The starting design is an 87-residue minibinder that lays its second strand alongside a strand of its target, a response regulator receiver protein from Verrucomicrobiota.

Target: MSAVLAQIYIIDDEASVCTAYARLIRSAKMHPQMFASVEDFLRSEFTDENACVISDIQMPGISGIELPALLLKAGHKLPVIFVTAHDTPEARELAQTAGGAAYFRKPVDSQALLDAIEWSLRGQRHS

Starting design: GPSGRPYTLPLYNPRTGAYLFDGVRDNPESYAELIEAVAEDEDMILDPALIDPEQARLLRRLLRRVPDTPASRRLREVVRRALRALQ

Modelled complex:
Amino acid sequence: MSAVLAQIYIIDDEASVCTAYARLIRSAKMHPQMFASVEDFLRSEFTDENACVISDIQMPGISGIELPALLLKAGHKLPVIFVTAHDTPEARELAQTAGGAAYFRKPVDSQALLDAIEWSLRGQRHS
Amino acid sequence: GPSGRPYTLPLYNPRTGAYLFDGVRDNPESYAELIEAVAEDEDMILDPALIDPEQARLLRRLLRRVPDTPASRRLREVVRRALRALQ
Repeated sequence: MSAVLAQIYIIDDEASVCTAYARLIRSAKMHPQMFASVEDFLRSEFTDENACVISDIQMPGISGIELPALLLKAGHKLPVIFVTAHDTPEARELAQTAGGAAYFRKPVDSQALLDAIEWSLRGQRHS
Repeated sequence: GPSGRPYTLPLYNPRTGAYLFDGVRDNPESYAELIEAVAEDEDMILDPALIDPEQARLLRRLLRRVPDTPASRRLREVVRRALRALQ
């Protein structure tokens, strides 16, 4: 019987955004971990079991949009939820073709984010 | 798709602005998952701006292969609306 909480990795260079998502995720009885960059996340020890990533698209260094391909190349099946302050038709298409599980423009509706997390975790269990 | 890769369908909730990208294959299991996804959110639509010709062909096959039942009715309407928007 597993007692491990779902692991939710938050990647955003705005600390206040990470803190807000972390509070929401904890309130839903999941375990958040926060990273200021894609690079910091990739250097960490993360799991792809019962886990997903919430990543801002535009950040210094590696863009969040590259994350699904980088994870797949490394042999991970870790769903990525994109968030962005710069919502455009091009960004939506990029998120779709990059293999994101979901896409939000900021500000993000709290319940919709929780629903997308559950959607992503459910899809992971079916793969 | 023709390569055997799933079609990534752009499920969209216009009230929240959220996209859920659903990987769909042309088979009954995948259609059942899509039925479930659409049933969980009554505002869910398919965004026609992100539907390419291969996805449109899949959606037309879906309408032929998925019978009209109470369980499938919502998905079938969402698909019909998206296909009409593409014409």

Binder Y19 and F21 form backbone hydrogen bonds with target Y103 and A101, respectively. Binder L20, D22 and A37 gather around target W119, while the backbones of binder T8 and L50 hydrogen-bond to target Q96.

All structures and binding effects here are computed, and experiments would be needed to confirm them. Each candidate mutates the best design so far, and only predicted gains are carried forward.

## Candidate 1

What does F21L do in the binder's second strand?

Prediction: It is expected to make a weaker binder. Phenylalanine rests against target A95, Q96, A101, A102 and Y103. Leucine keeps the backbone bond but no longer reaches Q96 or Y103, and binder L20 leaves target W119. The larger ring probably fills this site better.

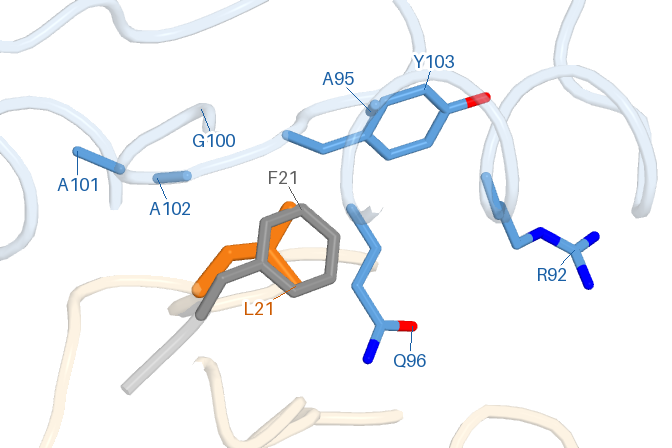
F21L, with the old side chain gray, the new one orange, and target residues including A95, Q96 and Y103 blue. Throughout, dashed lines are the polar contacts of just the one model drawn; the text counts only contacts that most of the models share.

## Candidate 2

How does the loop mutation L50F fare?

Prediction: It scores far below the starting design. Leucine lies against target E93, its backbone bonded to target Q96. With phenylalanine, the binder cannot be placed reliably, perhaps because a rigid ring fits this spot poorly.

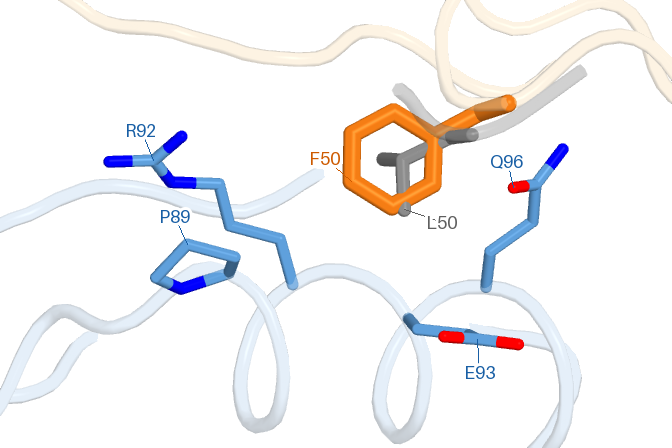
L50F beside target R92, E93 and Q96.

## Candidate 3

What about a polar side chain there, with L50Q?

Prediction: This candidate is predicted to bind far worse. No dependable complex emerges to show what becomes of the contacts with target E93 and Q96. With both a ring and an amide disfavored, the loop may depend on leucine's shape and nonpolar character.

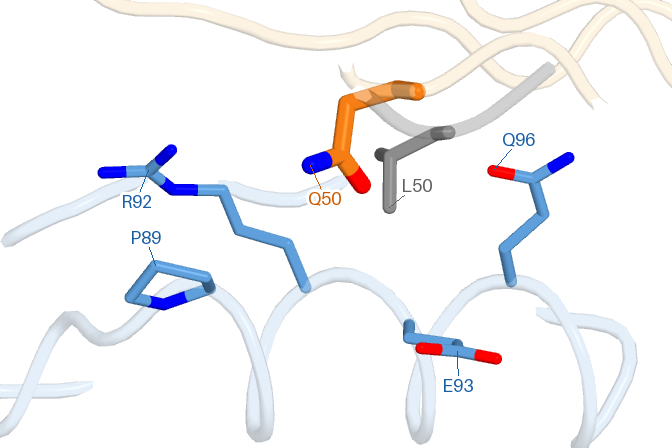
L50Q beside target R92, E93 and Q96.

## Candidate 4

What is the combined effect of F21I+D22N+L50K?

Prediction: A large predicted loss. The original residues meet the target around Y103, W119 and E93, respectively, but the variant's placement is uncertain. Binder positions 21 and 50 are each sensitive alone, though no single mutation here can be blamed.

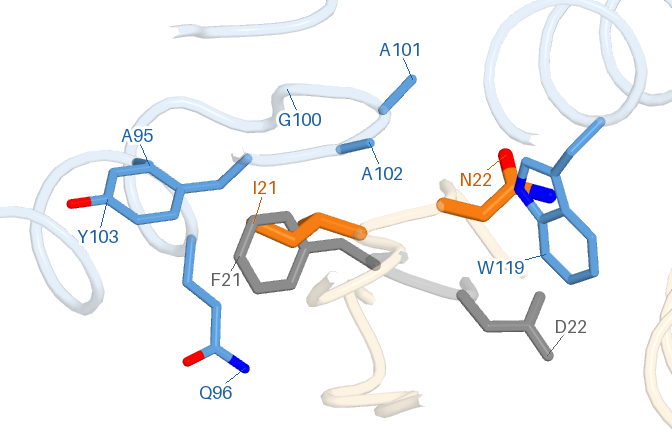
F21I and D22N with target A95, Y103 and W119.

## Candidate 5

Does L9H, in the first strand, matter?

Prediction: A much weaker binder is expected. Leucine has no lasting contact with the target, and the histidine variant has no clear binding position, so contacts offer no explanation. A polar ring might disturb the binder's own packing.

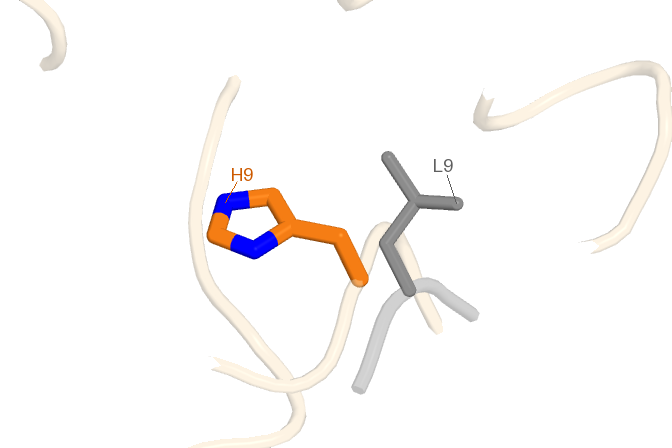
L9H, with no target residue near enough to draw.

## Candidate 6

How does A18L+F21H+A37P compare with the starting design?

Prediction: It scores far below it. Binder A18 meets target F104, binder F21 sits by target Y103, and binder A37 touches target W119, but the new contacts cannot be trusted. A more polar ring at 21 or a helix-breaking proline at 37 could contribute, although the effects are not separated.

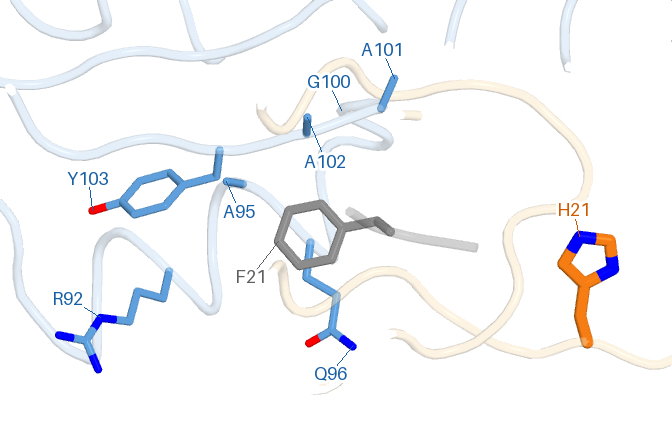
F21H, overlaid on the earlier design's pose, near target A95, Q96 and Y103.

## Candidate 7

What follows from Y19F+L20Q+D22G along the second strand?

Prediction: Binding is predicted to be far worse. Binder Y19 lies against target R92 and Y103, and binder L20 and D22 against target W119. The variant finds no convincing arrangement. Glutamine may suit the nonpolar surface poorly, and glycine may loosen the strand, but neither is tested alone.

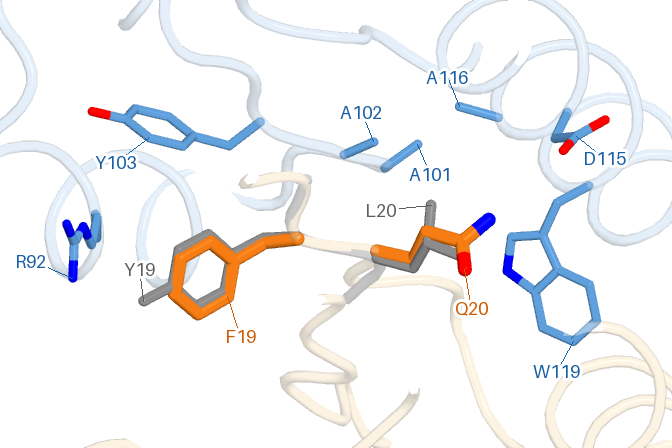
Y19F and L20Q with target R92, Y103, A116 and W119.

## Candidate 8

What does G23P do to the same strand?

Prediction: It brings a predicted gain and becomes part of the best design so far. Neither glycine nor proline steadily touches the target at this stage, but binder F21 now also meets target G100. Proline restricts the backbone and may hold the strand in a helpful shape.

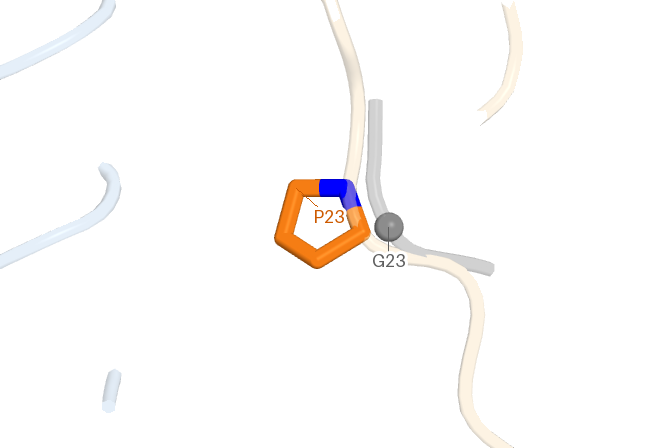
G23P, with no target residue within drawing range.

## Candidate 9

How does A18Y affect the G23P design?

Prediction: It scores about level and is not kept. Tyrosine retains alanine's contact with target F104 and reaches target A112, while binder T16 loses its hold on A112. One contact seems simply to replace another.

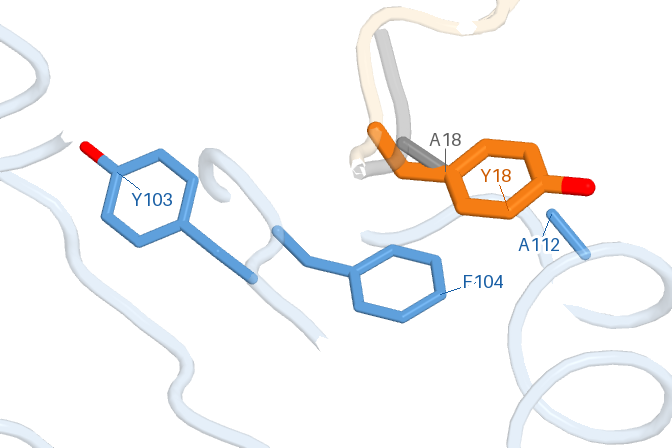
A18Y with target Y103, F104 and A112.

## Candidate 10

What comes of Y19I+A37I+D47Q?

Prediction: The result is expected to be a much weaker binder. Binder I19 preserves the strand pairing but lacks the hydrogen bond that tyrosine makes to target R92 in the best design so far. Binder positions 37 and 11 both lose touch with target W119, and binder Q47 only grazes R92. Either loss could matter, and their shares are unknown.

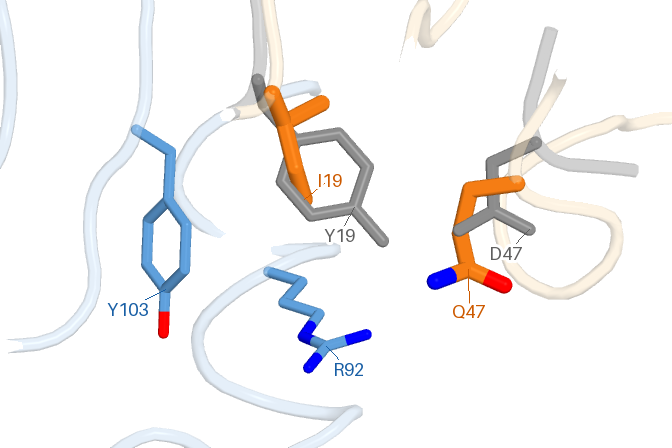
Y19I and D47Q near target R92 and Y103.

## Candidate 11

What happens when L20F puts a ring in the second strand?

Prediction: It is predicted to bind worse. Phenylalanine touches target A116 and W119 just as leucine does, but binder Y19 loses its hydrogen bond to target R92. The added bulk may shift the strand without reaching anything new.

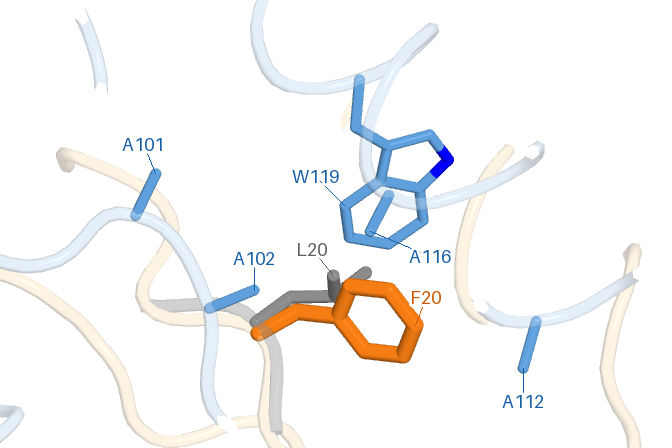
L20F facing target A116 and W119.

## Candidate 12

How does E36L, in the first helix, fare?

Prediction: It scores far below the best design so far. Glutamate forms a salt bridge with target R122, and the leucine variant yields no reliable complex. This candidate alone cannot distinguish the cost of removing the charge from that of adding leucine.

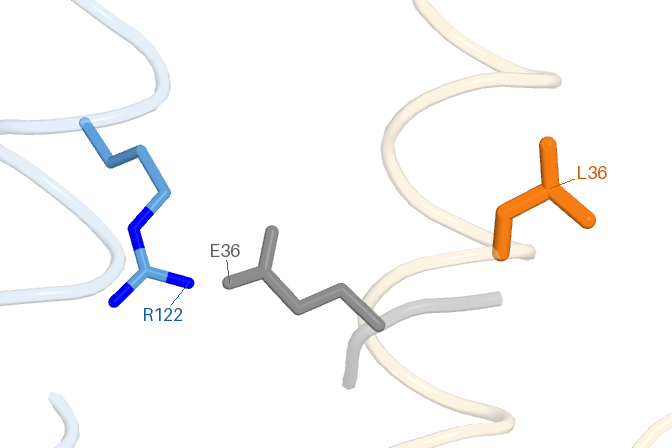
E36L, superimposed on the earlier design's pose, near target R122.

## Candidate 13

What does P10F do in the first strand?

Prediction: It causes a large predicted loss. Proline only brushes target Q96, and with phenylalanine the binder's position is unresolved. So faint a contact explains little, and proline may instead be shaping the binder's backbone.

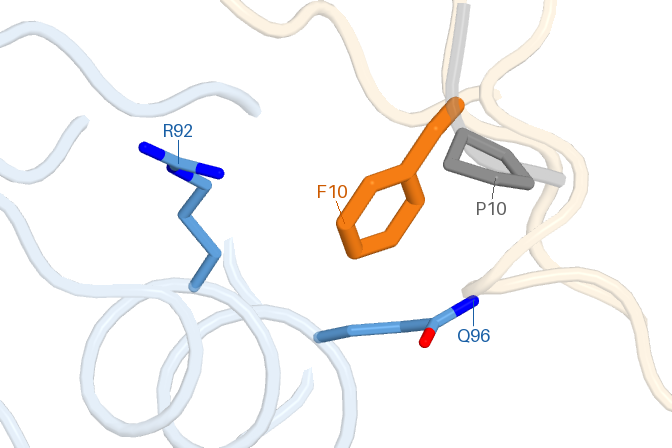
P10F near target R92 and Q96.

## Candidate 14

What if position 36 is shortened, with E36A?

Prediction: Expected binding is essentially unchanged, and glutamate stays. Alanine gives up the salt bridge to target R122 and makes no lasting contact in its place. The bridge therefore looks dispensable, suggesting that the trouble with E36L comes from leucine itself.

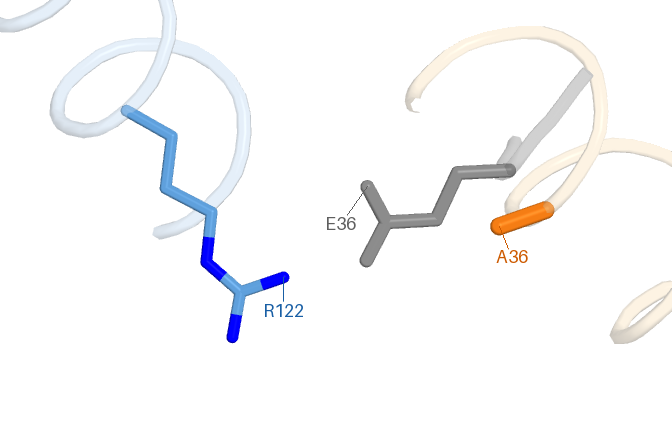
E36A near target R122.

## Candidate 15

Does E33Y, a helical turn away, change anything?

Prediction: It scores about the same and is set aside. Glutamate touches target H126, while tyrosine also hydrogen-bonds to it and leans on target R122. Extra contacts near the end of the target chain appear to add little.

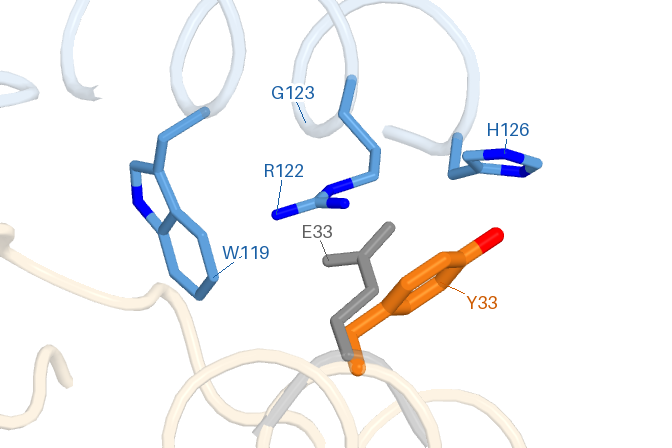
E33Y with target W119, R122 and H126.

## Candidate 16

What is the effect of A37F in the same helix?

Prediction: It is predicted to bind better and is carried forward with G23P. Like alanine, phenylalanine touches target W119, and binder D22 gains a hydrogen bond to that tryptophan. Meanwhile, binder L11 and L20 lose contact with W119, and binder F21 with target G100. A broad ring against the tryptophan, together with the new bond, plausibly outweighs those losses.

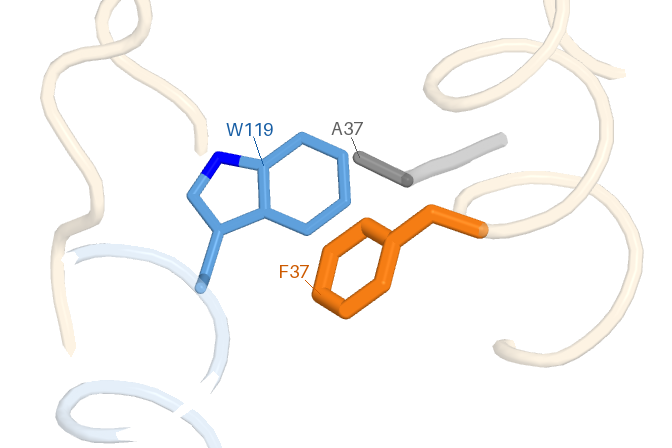
A37F beside target W119.

## Candidate 17

How does L58F, in the second helix, compare?

Prediction: It scores below the best design so far. Neither side chain steadily meets the target. Binder T8 trades a hydrogen bond to target Q96 for packing, the backbone of binder L50 gains a bond to Q96, and binder E33 loses one to target H126. These mixed shifts give no clear cause, though altered packing within the binder is possible.

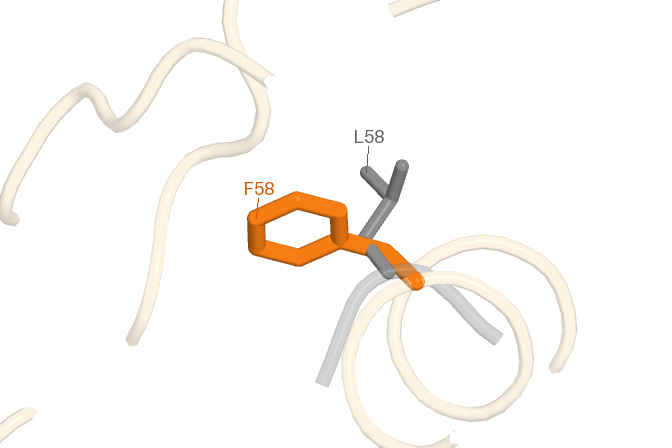
L58F, with no target residue close enough to show.

## Candidate 18

What does D22M+Q55T+E77R bring?

Prediction: It is expected to be a stronger binder, and all three mutations are kept. Methionine lies against target W119 without aspartate's hydrogen bond, and binder L20 returns to that ring. Binder T55 drops glutamine's faint contact with target Q96, and position 77 still has no steady partner on the target.

The backbones of binder T8 and L50 now bond to Q96, while the earlier T8 bond disappears, as do those from binder Y19 to target R92 and binder E33 to target H126. More nonpolar cover for W119 is a plausible explanation, but no mutation is isolated.

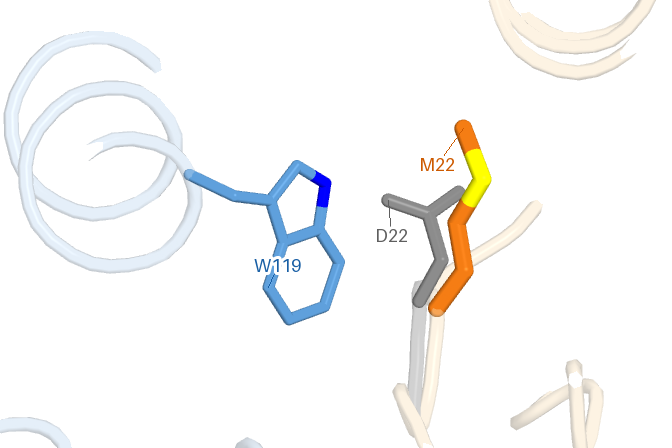
D22M beside target W119.

## Candidate 19

What does S3E do near the start of the binder chain?

Prediction: There is no appreciable predicted change, so serine stays. Neither residue holds a contact with the target, so the added charge presumably has no partner there.

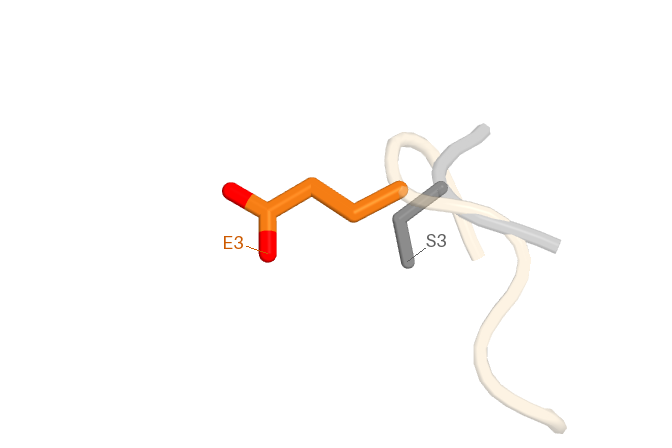
S3E, with no target residue near enough to appear.

## What the predictions favor

The best design overall is candidate 18, carrying D22M+G23P+A37F+Q55T+E77R. It is predicted to bind far better than the starting design, with a confidently modelled interface.

Final design: GPSGRPYTLPLYNPRTGAYLFMPVRDNPESYAELIEFVAEDEDMILDPALIDPETARLLRRLLRRVPDTPASRRLRRVVRRALRALQ

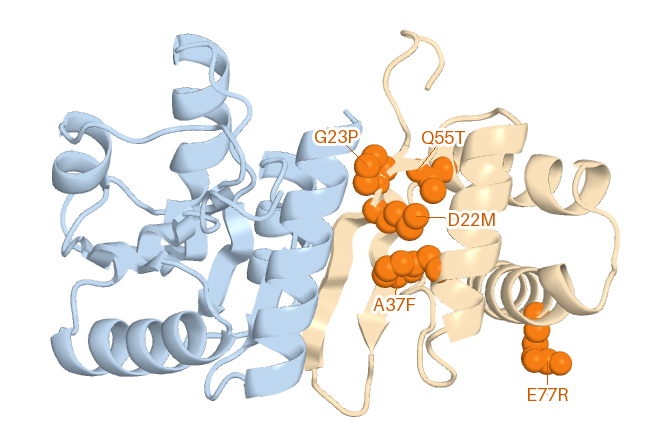
The final complex, with the target pale blue, the binder pale orange, and side chains that differ from the start as orange spheres.

The predictions favor a binder strand that pairs with target A101 and Y103 through binder positions 21 and 19. Position 21 prefers phenylalanine to leucine, reaching from target A95 and Q96 across to Y103. Position 20, against target A116 and W119, has the opposite preference. Tyrosine is the safest choice at 19, though it is replaced only in combinations, while position 18 accepts alanine or tyrosine.

Around target W119, the favored design places phenylalanine at binder position 37, proline at 23 and methionine at 22, the last supported only as part of a group. Binder L50 is best left as leucine, lying against target R92 and E93 and joining binder T8 in backbone bonds to target Q96.

The predictions argue against a ring or a polar side chain at binder position 50, and against L9H, P10F, E36L and L58F, which suggests that residues outside the main interface can still matter. Adding contacts near target R122 and H126 shows no clear predicted benefit.